The target was a bacterial dTDP-4-dehydrorhamnose 3,5-epimerase.

Target sequence: MFLITCKKYNDKRGYFIESYNREEFASIDVNNIFVQDNLSFSLKAGTIRGLHFQKGSFEQSKLLKVISGSILDIFVDIRQDSPNFGKHFSYNLNSESGSLLIPRGFAHGFCSLEDNTLISYKVDNFYNKESESGIIWSDPDLNIKWPEFGNYEISEKDKELLSLKELIK

Starting binder sequence: SLLSLKKVIIRLKNGMALIFMQGINLPEEIKKFPEKDREKIIKKLEEALKKGEKYVVVDVESN

Modelled complex:
């Protein structure tokens, strides 16, 4: 798991940043071949997306940057032989944060902390419907401490995901 | 000076690696760490600068 901070060049017009440069990222052993770029826009604070992954040969690494707004990012180790299998990790990210590299073998989700939160992420494998899977956001064993909002915005698909225990049975 | 370093990698106890590319304001980033970790980071950076190294890896106790 890498959080990669690149130089931001500021002037009175705003800023410029090379948010991804293949040669620069290769110099830190980030050699992923990113094949698809995604945008995610969340209207309301308290939008939860995830926890998602793709199985088998369709596993994905994700290089995530918050463009505007902020999130609590969640990732769960689901690598079979990992000493951290079933453990979750959280990180607060905003537009001033570096880019988060989430490796293959992790389920990924986030909760928006502000209205109008925009994120971008690159993936190193294409979307594949048959391989897509996920862990329910409210998994009682993970016991993720989501930020307090009165109501969460969650898709019907994400509400119907299985617990990790159910997935590995 | 610290600006001459090409990259600095700070590895957290939880397995997260914070990677700072060249030109980052390292003093400001280091202030965000607990004091015990800051001293270790500074010592490693100073040692690297004395040796003329451009690449630094530091392991810290924090998550």
């Amino acid at each position: 798991m890498f959080l990669i901070t690149c130089k931001k060049y500021n002037d009175k017009r705003g800023y410029f940043i090379e948010s991804y440069n293949r040669e620069e990222f290769a110099s830190i052993d980030v050699n992923n071949i990113f094949v698809q770029d995604n945008l995610s826009f969340s209207l309301k604070a308290g939008t939860i997306r995830g926890l998602h992954f793709q199985k088998g040969s369709f596993e994905q690494s994700k290089l995530l940057k918050v463009i505007s707004g902020s999130i609590l990012d969640i990732f769960v180790d689901i690598r079979q032989d990992s000493p951290n299998f079933g453990k979750h990790f959280s990180y607060n990210l905003n537009s001033e944060s570096g880019s988060l590299l989430i490796p293959r073998g992790f389920a990924h989700g986030f909760c928006s902390l502000e209205d109008n939160t925009l994120i971008s992420y690159k993936v190193d494998n294409f979307y594949n419907k048959e391989s897509e899977s996920g862990i329910i956001w409210s998994d009682p064993d993970l016991n993720i401490k989501w930020p307090e909002f009165g109501n969460y915005e969650i898709s019907e698909k994400d509400k119907e995901l299985l617990s990790l225990k159910e997935l590995i049975k | 000076s610290l600006l001459s370093l090409k990259k600095v990698i700070i590895r957290l106890k939880n397995g997260m690696a914070l990677i700072f590319m060249q030109g980052i304001n390292l003093p400001e980033e280091i202030k965000k760490f607990p004091e015990k970790d800051r001293e270790k980071i500074i010592k490693k950076l100073e040692e690297a600068l004395k040796k003329g190294e451009k690449y630094v890896v530091v392991d810290v106790e924090s998550n």

Each effect reported here, like each structure, rests on computed prediction rather than measurement.

The first mutant combined L18I, Q22W and G23E. Binder Leu18 had packed against target Leu3, Gln22 had grazed target Lys7, and the Gly23 backbone had hydrogen-bonded to that lysine. Compared with the starting design, the edits produced far looser predicted binding. No reliable pose emerged, so the damage could not be traced to one edit.

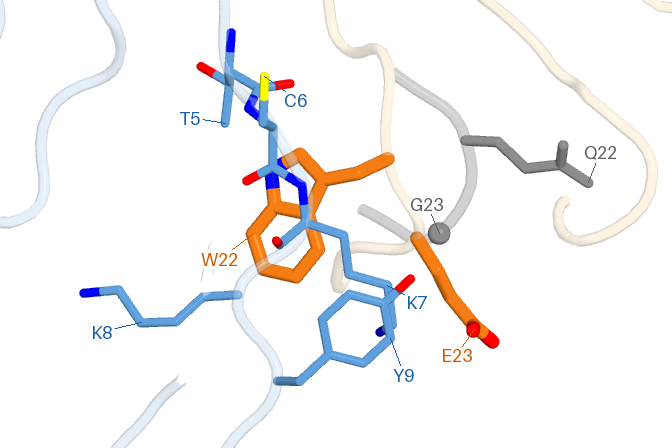
Q22W and G23E near target Thr5 to Tyr9, with the mutant laid onto the earlier pose, old side chains in gray, new ones in orange and target residues in blue. Each close-up shows one of several predicted models, with close polar atoms joined by dashes; the description keeps to bonds found in a majority of the models.

Next came M16S, A17Y and G23D. Binder Met16 had rested on target Met1, Phe2, Phe75, Tyr91 and Leu100, while Ala17 touched target Phe2 and made backbone hydrogen bonds with Met1 and Leu3. In this binder, the edits sharply reduced predicted binding. The placement became uncertain, perhaps because serine was too small and polar to cover methionine's hydrophobic patch.

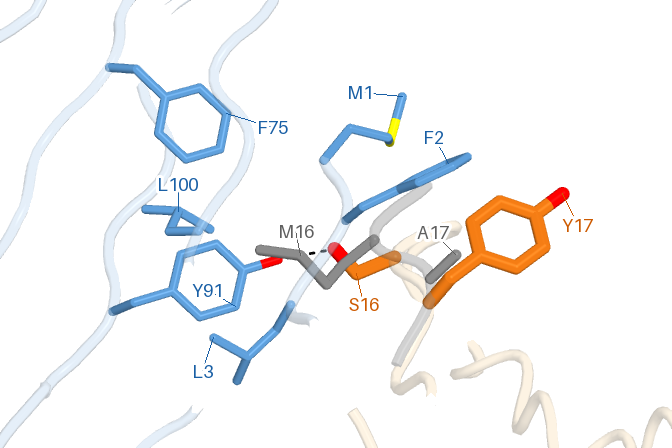
M16S and A17Y beside target Met1, Phe2, Leu3, Phe75, Tyr91 and Leu100.

K7M was paired with I19L. Binder Lys7 had touched target Ile28 and hydrogen-bonded to the Ser27 backbone. Binder Ile19 had packed against target Phe2, Ile4 and Ile28, its backbone bonded to Leu3 and Thr5. The pair greatly weakened the modelled interaction. No dependable pose remained, though leucine may have suited the strand less well than a beta-branched residue.

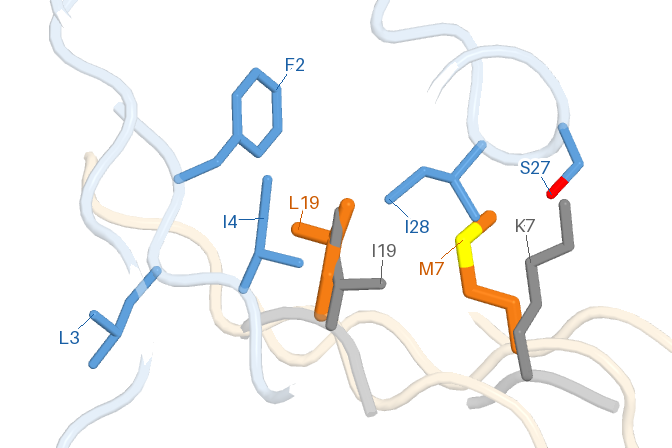
I19L and K7M with target Phe2, Leu3, Ile4, Ser27 and Ile28.

N14V and L18A replaced binder Asn14, which brushed target Phe89, and Leu18, which lay against target Leu3. In the prediction, this mutant looked like a long step backward. It found no convincing position, and shortening Leu18 may have removed useful hydrophobic cover.

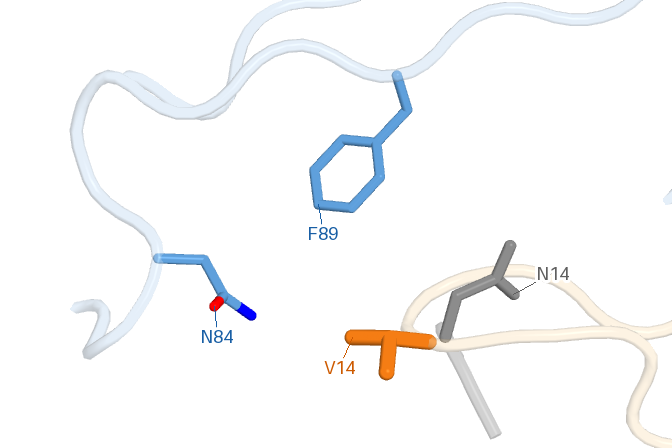
N14V near target Asn84 and Phe89.

G15L and M21Q changed binder Gly15, lightly touching target Met1, and Met21, which packed against target Cys6, Glu24 and Ile28 and made a backbone hydrogen bond with Thr5. Set against the starting design, the mutant was a far weaker predicted binder. Its pose was unresolved. Crowding at position 15 or a polar amide against target Ile28 could have been responsible.

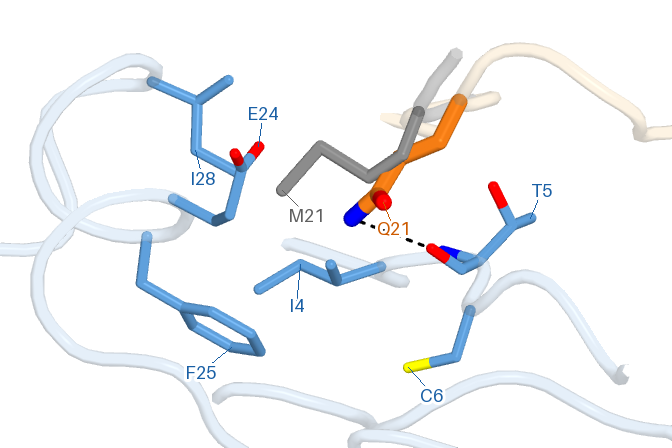
M21Q among target Ile4, Thr5, Cys6, Glu24, Phe25 and Ile28.

A17S and Q22E altered binder Ala17, paired with target Met1 and Leu3, and Gln22, at the edge of target Lys7. These edits disfavored computed binding. The binder took a different pose, with Ser17 backbone-bonded to target Thr5 and Glu22 making no lasting contact. The original strand pairing was apparently sensitive even to modest changes.

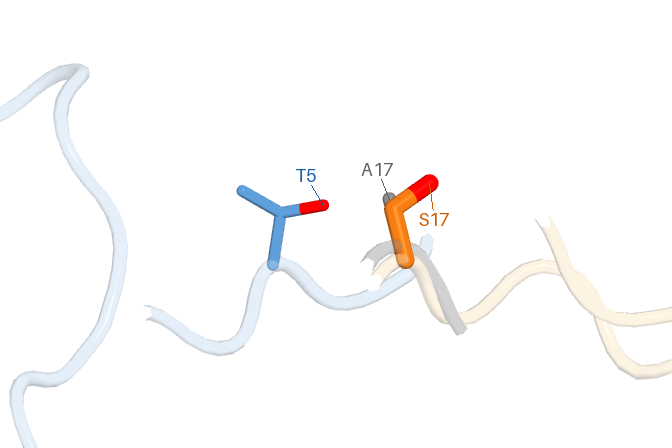
A17S beside target Thr5, with the old binder laid onto the new pose.

L3K, I19V and I24A came together. Binder Leu3 had no persistent target contact, Ile19 sat on target Phe2, Ile4 and Ile28, and Ile24 lay along target Thr5, Cys6 and Lys7. Compared with the starting design, they produced tighter predicted binding, and all three were carried forward.

Binder Val19 and Ala24 kept their predecessors' contacts, and Lys3 made no stable one. The hydrogen bonds from binder Lys7 and Gly23 disappeared, so the contacts did not explain the gain. Smaller side chains may have let the chains settle together more easily.

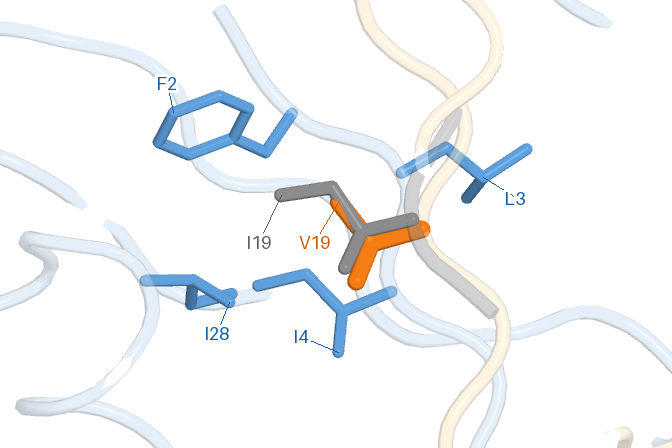
I19V against target Phe2, Leu3, Ile4 and Ile28.

K3E, M16R and F20V followed. Binder Lys3 had stood clear of the target, Met16 had covered the patch around target Phe2 and Phe75, and Phe20 had touched target Thr5. In this binder, the edits greatly reduced expected binding. No credible pose was found. Charged arginine, like serine before it, was probably a poor match for that hydrophobic patch.

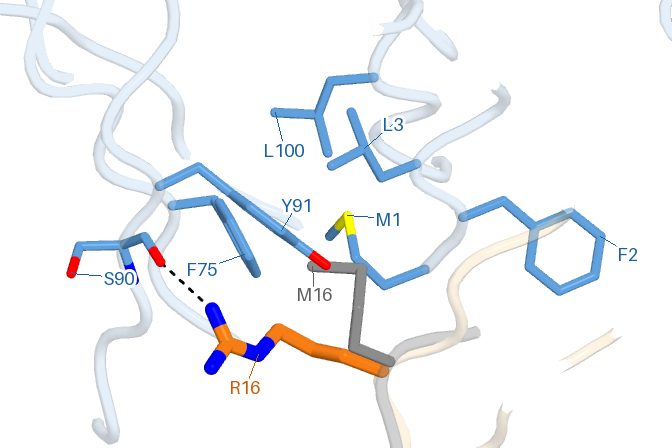
M16R with target Met1, Phe2, Leu3, Phe75, Ser90, Tyr91 and Leu100.

K6R and L18Q replaced binder Lys6, which had no regular target contact, and Leu18, which covered target Leu3. The pair markedly weakened the predicted interaction. Binder Arg6 stayed clear and Gln18 still reached target Leu3, but binder Ala24 lost target Thr5 and Cys6. Since mutants carrying isoleucine or alanine at 18 had also fared badly, leucine's shape may have mattered along with its hydrophobicity.

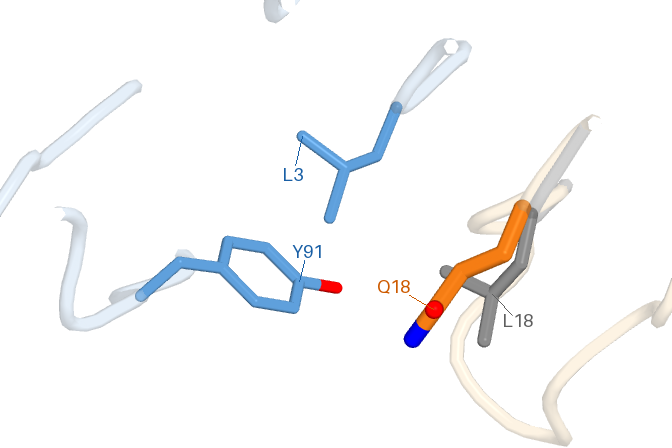
L18Q near target Leu3 and Tyr91.

I9V and Q22T changed binder Ile9, then without a consistent target contact, and Gln22, now packed against target Lys7. The mutant looked like a step backward in the prediction. Binder Val9 made no lasting contact, Thr22 only skimmed the lysine, and Ala24 lost target Cys6. The shorter threonine may have held this loop less securely against the target.

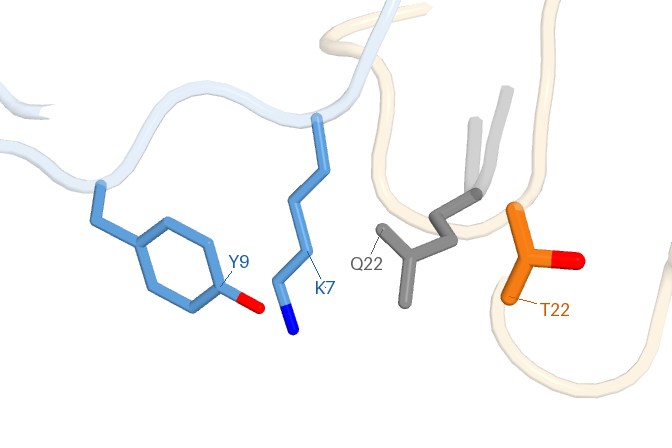
Q22T beside target Lys7 and Tyr9.

K3S was combined with A17G. Binder Lys3 had no enduring target contact, while Ala17 touched target Phe2 and paired with Met1 and Leu3. Set against the best design so far, this mutant was a stronger predicted binder, and both edits were kept.

Binder Ser3 grazed target Lys7. Gly17 gave up the Phe2 contact but retained the backbone hydrogen bonds. Removing the methyl group may have eased a tight spot between the strands, although K3S could also have contributed.

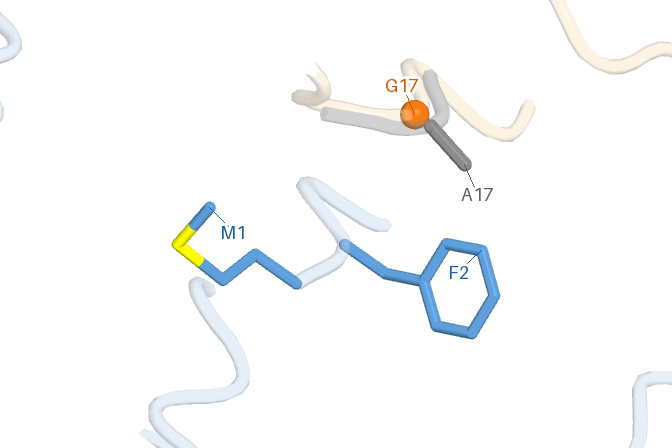
A17G next to target Met1 and Phe2.

V19I, Q22H and A24I altered binder Val19, on target Phe2, Ile4 and Ile28; Gln22, brushing target Lys7 and Tyr9; and Ala24, on target Thr5, Cys6 and Lys7. Together they strongly disfavored modelled binding.

Binder Ile19 lost target Ile28, His22 merely brushed target Glu24, and Ile24 kept only target Lys7. Binder Met21 also lost its backbone hydrogen bond to target Thr5. Added bulk may have pried open this end of the pairing, a cost that a new salt bridge from binder Lys7 to target Asp29 did not offset.

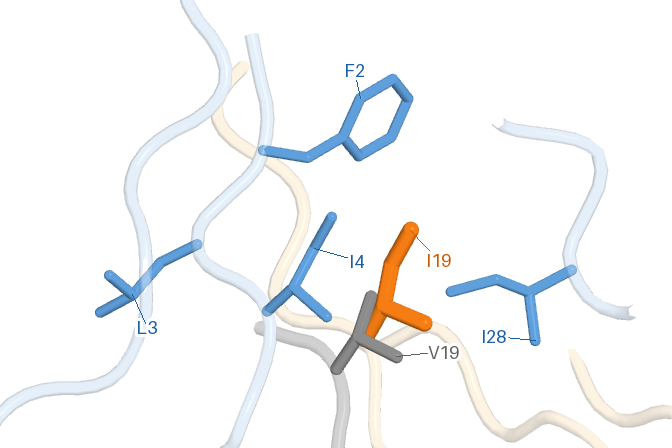
V19I with target Phe2, Leu3, Ile4 and Ile28.

G15I and G17M replaced binder Gly15, just touching target Met1, and Gly17, backbone-bonded to target Met1 and Leu3. Compared with the best design so far, they produced much looser predicted binding. Yet binder Ile15 gained a backbone hydrogen bond to target Met1 and packing on Phe89, and Met17 reached target Phe2. Binder Met21 lost target Phe25. The new contacts may have come at the price of strain in a stretch that preferred small residues.

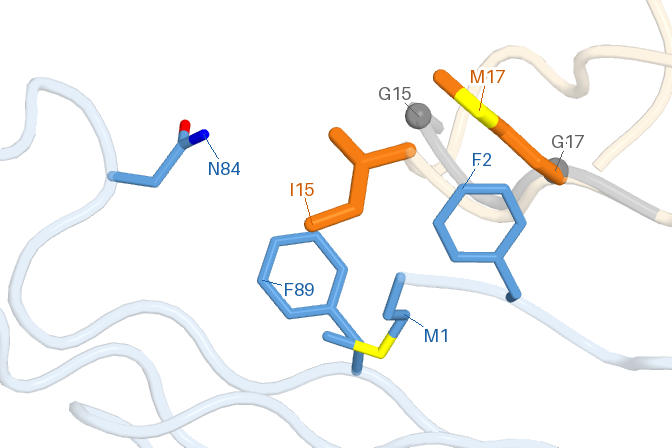
G17M and G15I near target Met1, Phe2, Asn84 and Phe89.

K7Y and N25R changed binder Lys7, resting on target Ile28, and Asn25, resting on target Thr5. In this binder, the edits boosted predicted binding, and both were carried forward.

Binder Tyr7 packed against target Ser27 as well as Ile28, and Arg25 kept the Thr5 contact. Binder Phe20 lost target Thr5, and Met21 lost target Ile4 and Phe25. The aromatic ring plausibly offered the target helix a broader surface, but its effect was not separated from that of the arginine.

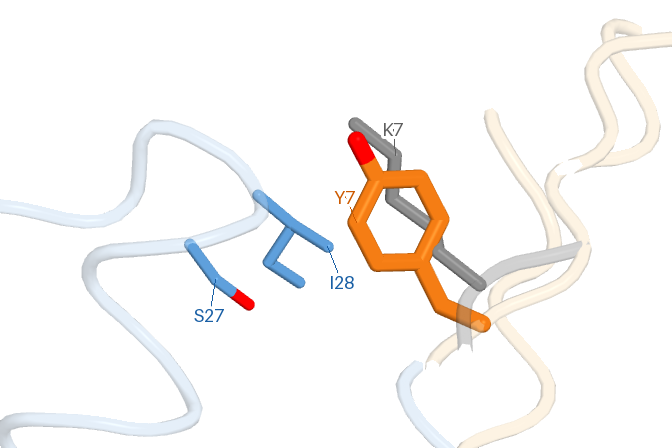
K7Y against target Ser27 and Ile28.

V19I was paired with A24E. Binder Val19 had packed against target Phe2, Ile4 and Ile28, and Ala24 against target Thr5, Cys6 and Lys7. The pair weakened the computed interaction. Binder Ile19 kept valine's contacts, and Glu24 added a salt bridge to target Lys7 and a hydrogen bond to the Lys8 backbone, while binder Ile9 lost target Ile28. The contacts did not readily explain the decline, though it again suggested a preference for small residues at 19, 24 or both.

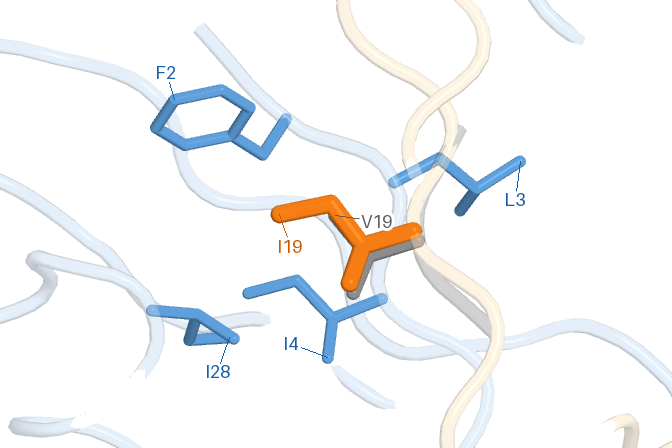
V19I among target Phe2, Leu3, Ile4 and Ile28.

I9R and Q22N replaced binder Ile9, now on target Ile28, and Gln22, on target Lys7. By prediction, the mutant looked like a large step backward. Binder Arg9 touched target Phe2 instead, Asn22 kept the lysine contact, and Tyr7 lost target Ser27. A charged group beside these hydrophobic target residues may have unsettled the packing against the helix.

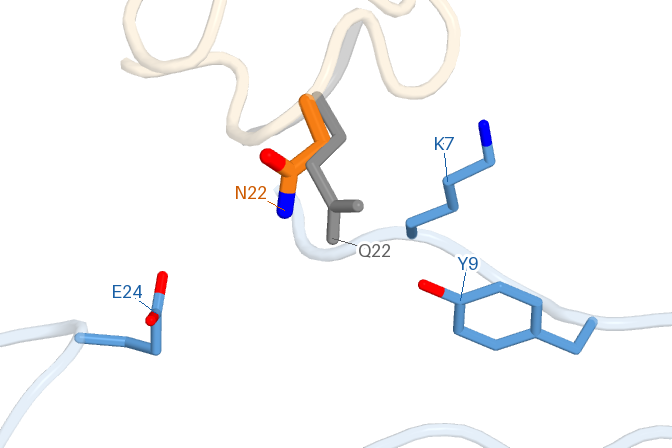
Q22N near target Lys7, Tyr9 and Glu24.

The best design overall carried L3S, K7Y, A17G, I19V, I24A and N25R. It had a confidently modelled interface and was predicted to bind far better than the starting design.

Final binder sequence: SLSSLKYVIIRLKNGMGLVFMQGARLPEEIKKFPEKDREKIIKKLEEALKKGEKYVVVDVESN

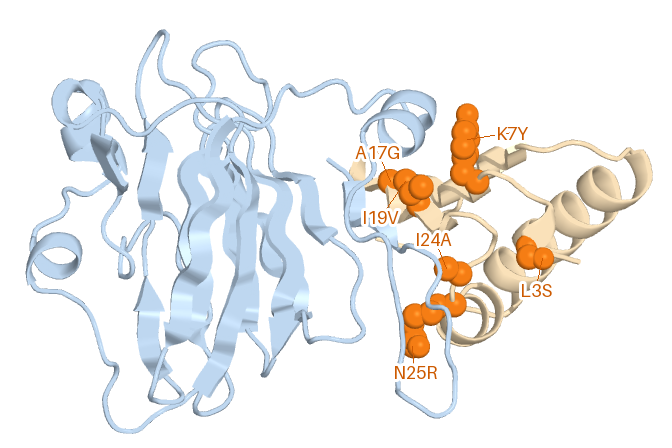
The whole final complex, with the target in pale blue, the binder in pale orange and side chains that differ from the start as orange spheres.

The predictions favored a binder strand paired with the target's first residues, through backbone hydrogen bonds from binder positions 17, 19 and 21 to target Met1, Leu3 and Thr5. Hydrophobic side chains flanked that pairing: binder Met16 on target Met1, Phe2, Phe75 and Tyr91, Leu18 on target Leu3, Val19 on target Phe2, Ile4 and Ile28, and Met21 on target Cys6 and Glu24. Binder Tyr7 and Ile9 covered the target helix at Ile28, while Gln22, Ala24 and Arg25 lay along target Thr5 to Lys7.

Small residues were favored in the binder, with glycine at 15 and 17, valine at 19 and alanine at 24. The changes to avoid were added bulk at those sites, polar or charged residues at 9, 16, 18 and 21, acidic residues in place of Gly23, and replacement of Gln22. Because edits always came in groups, these preferences remained inferences. Across the mutants, the predictions appeared to reward a close, unstrained strand pairing more than extra contacts or salt bridges.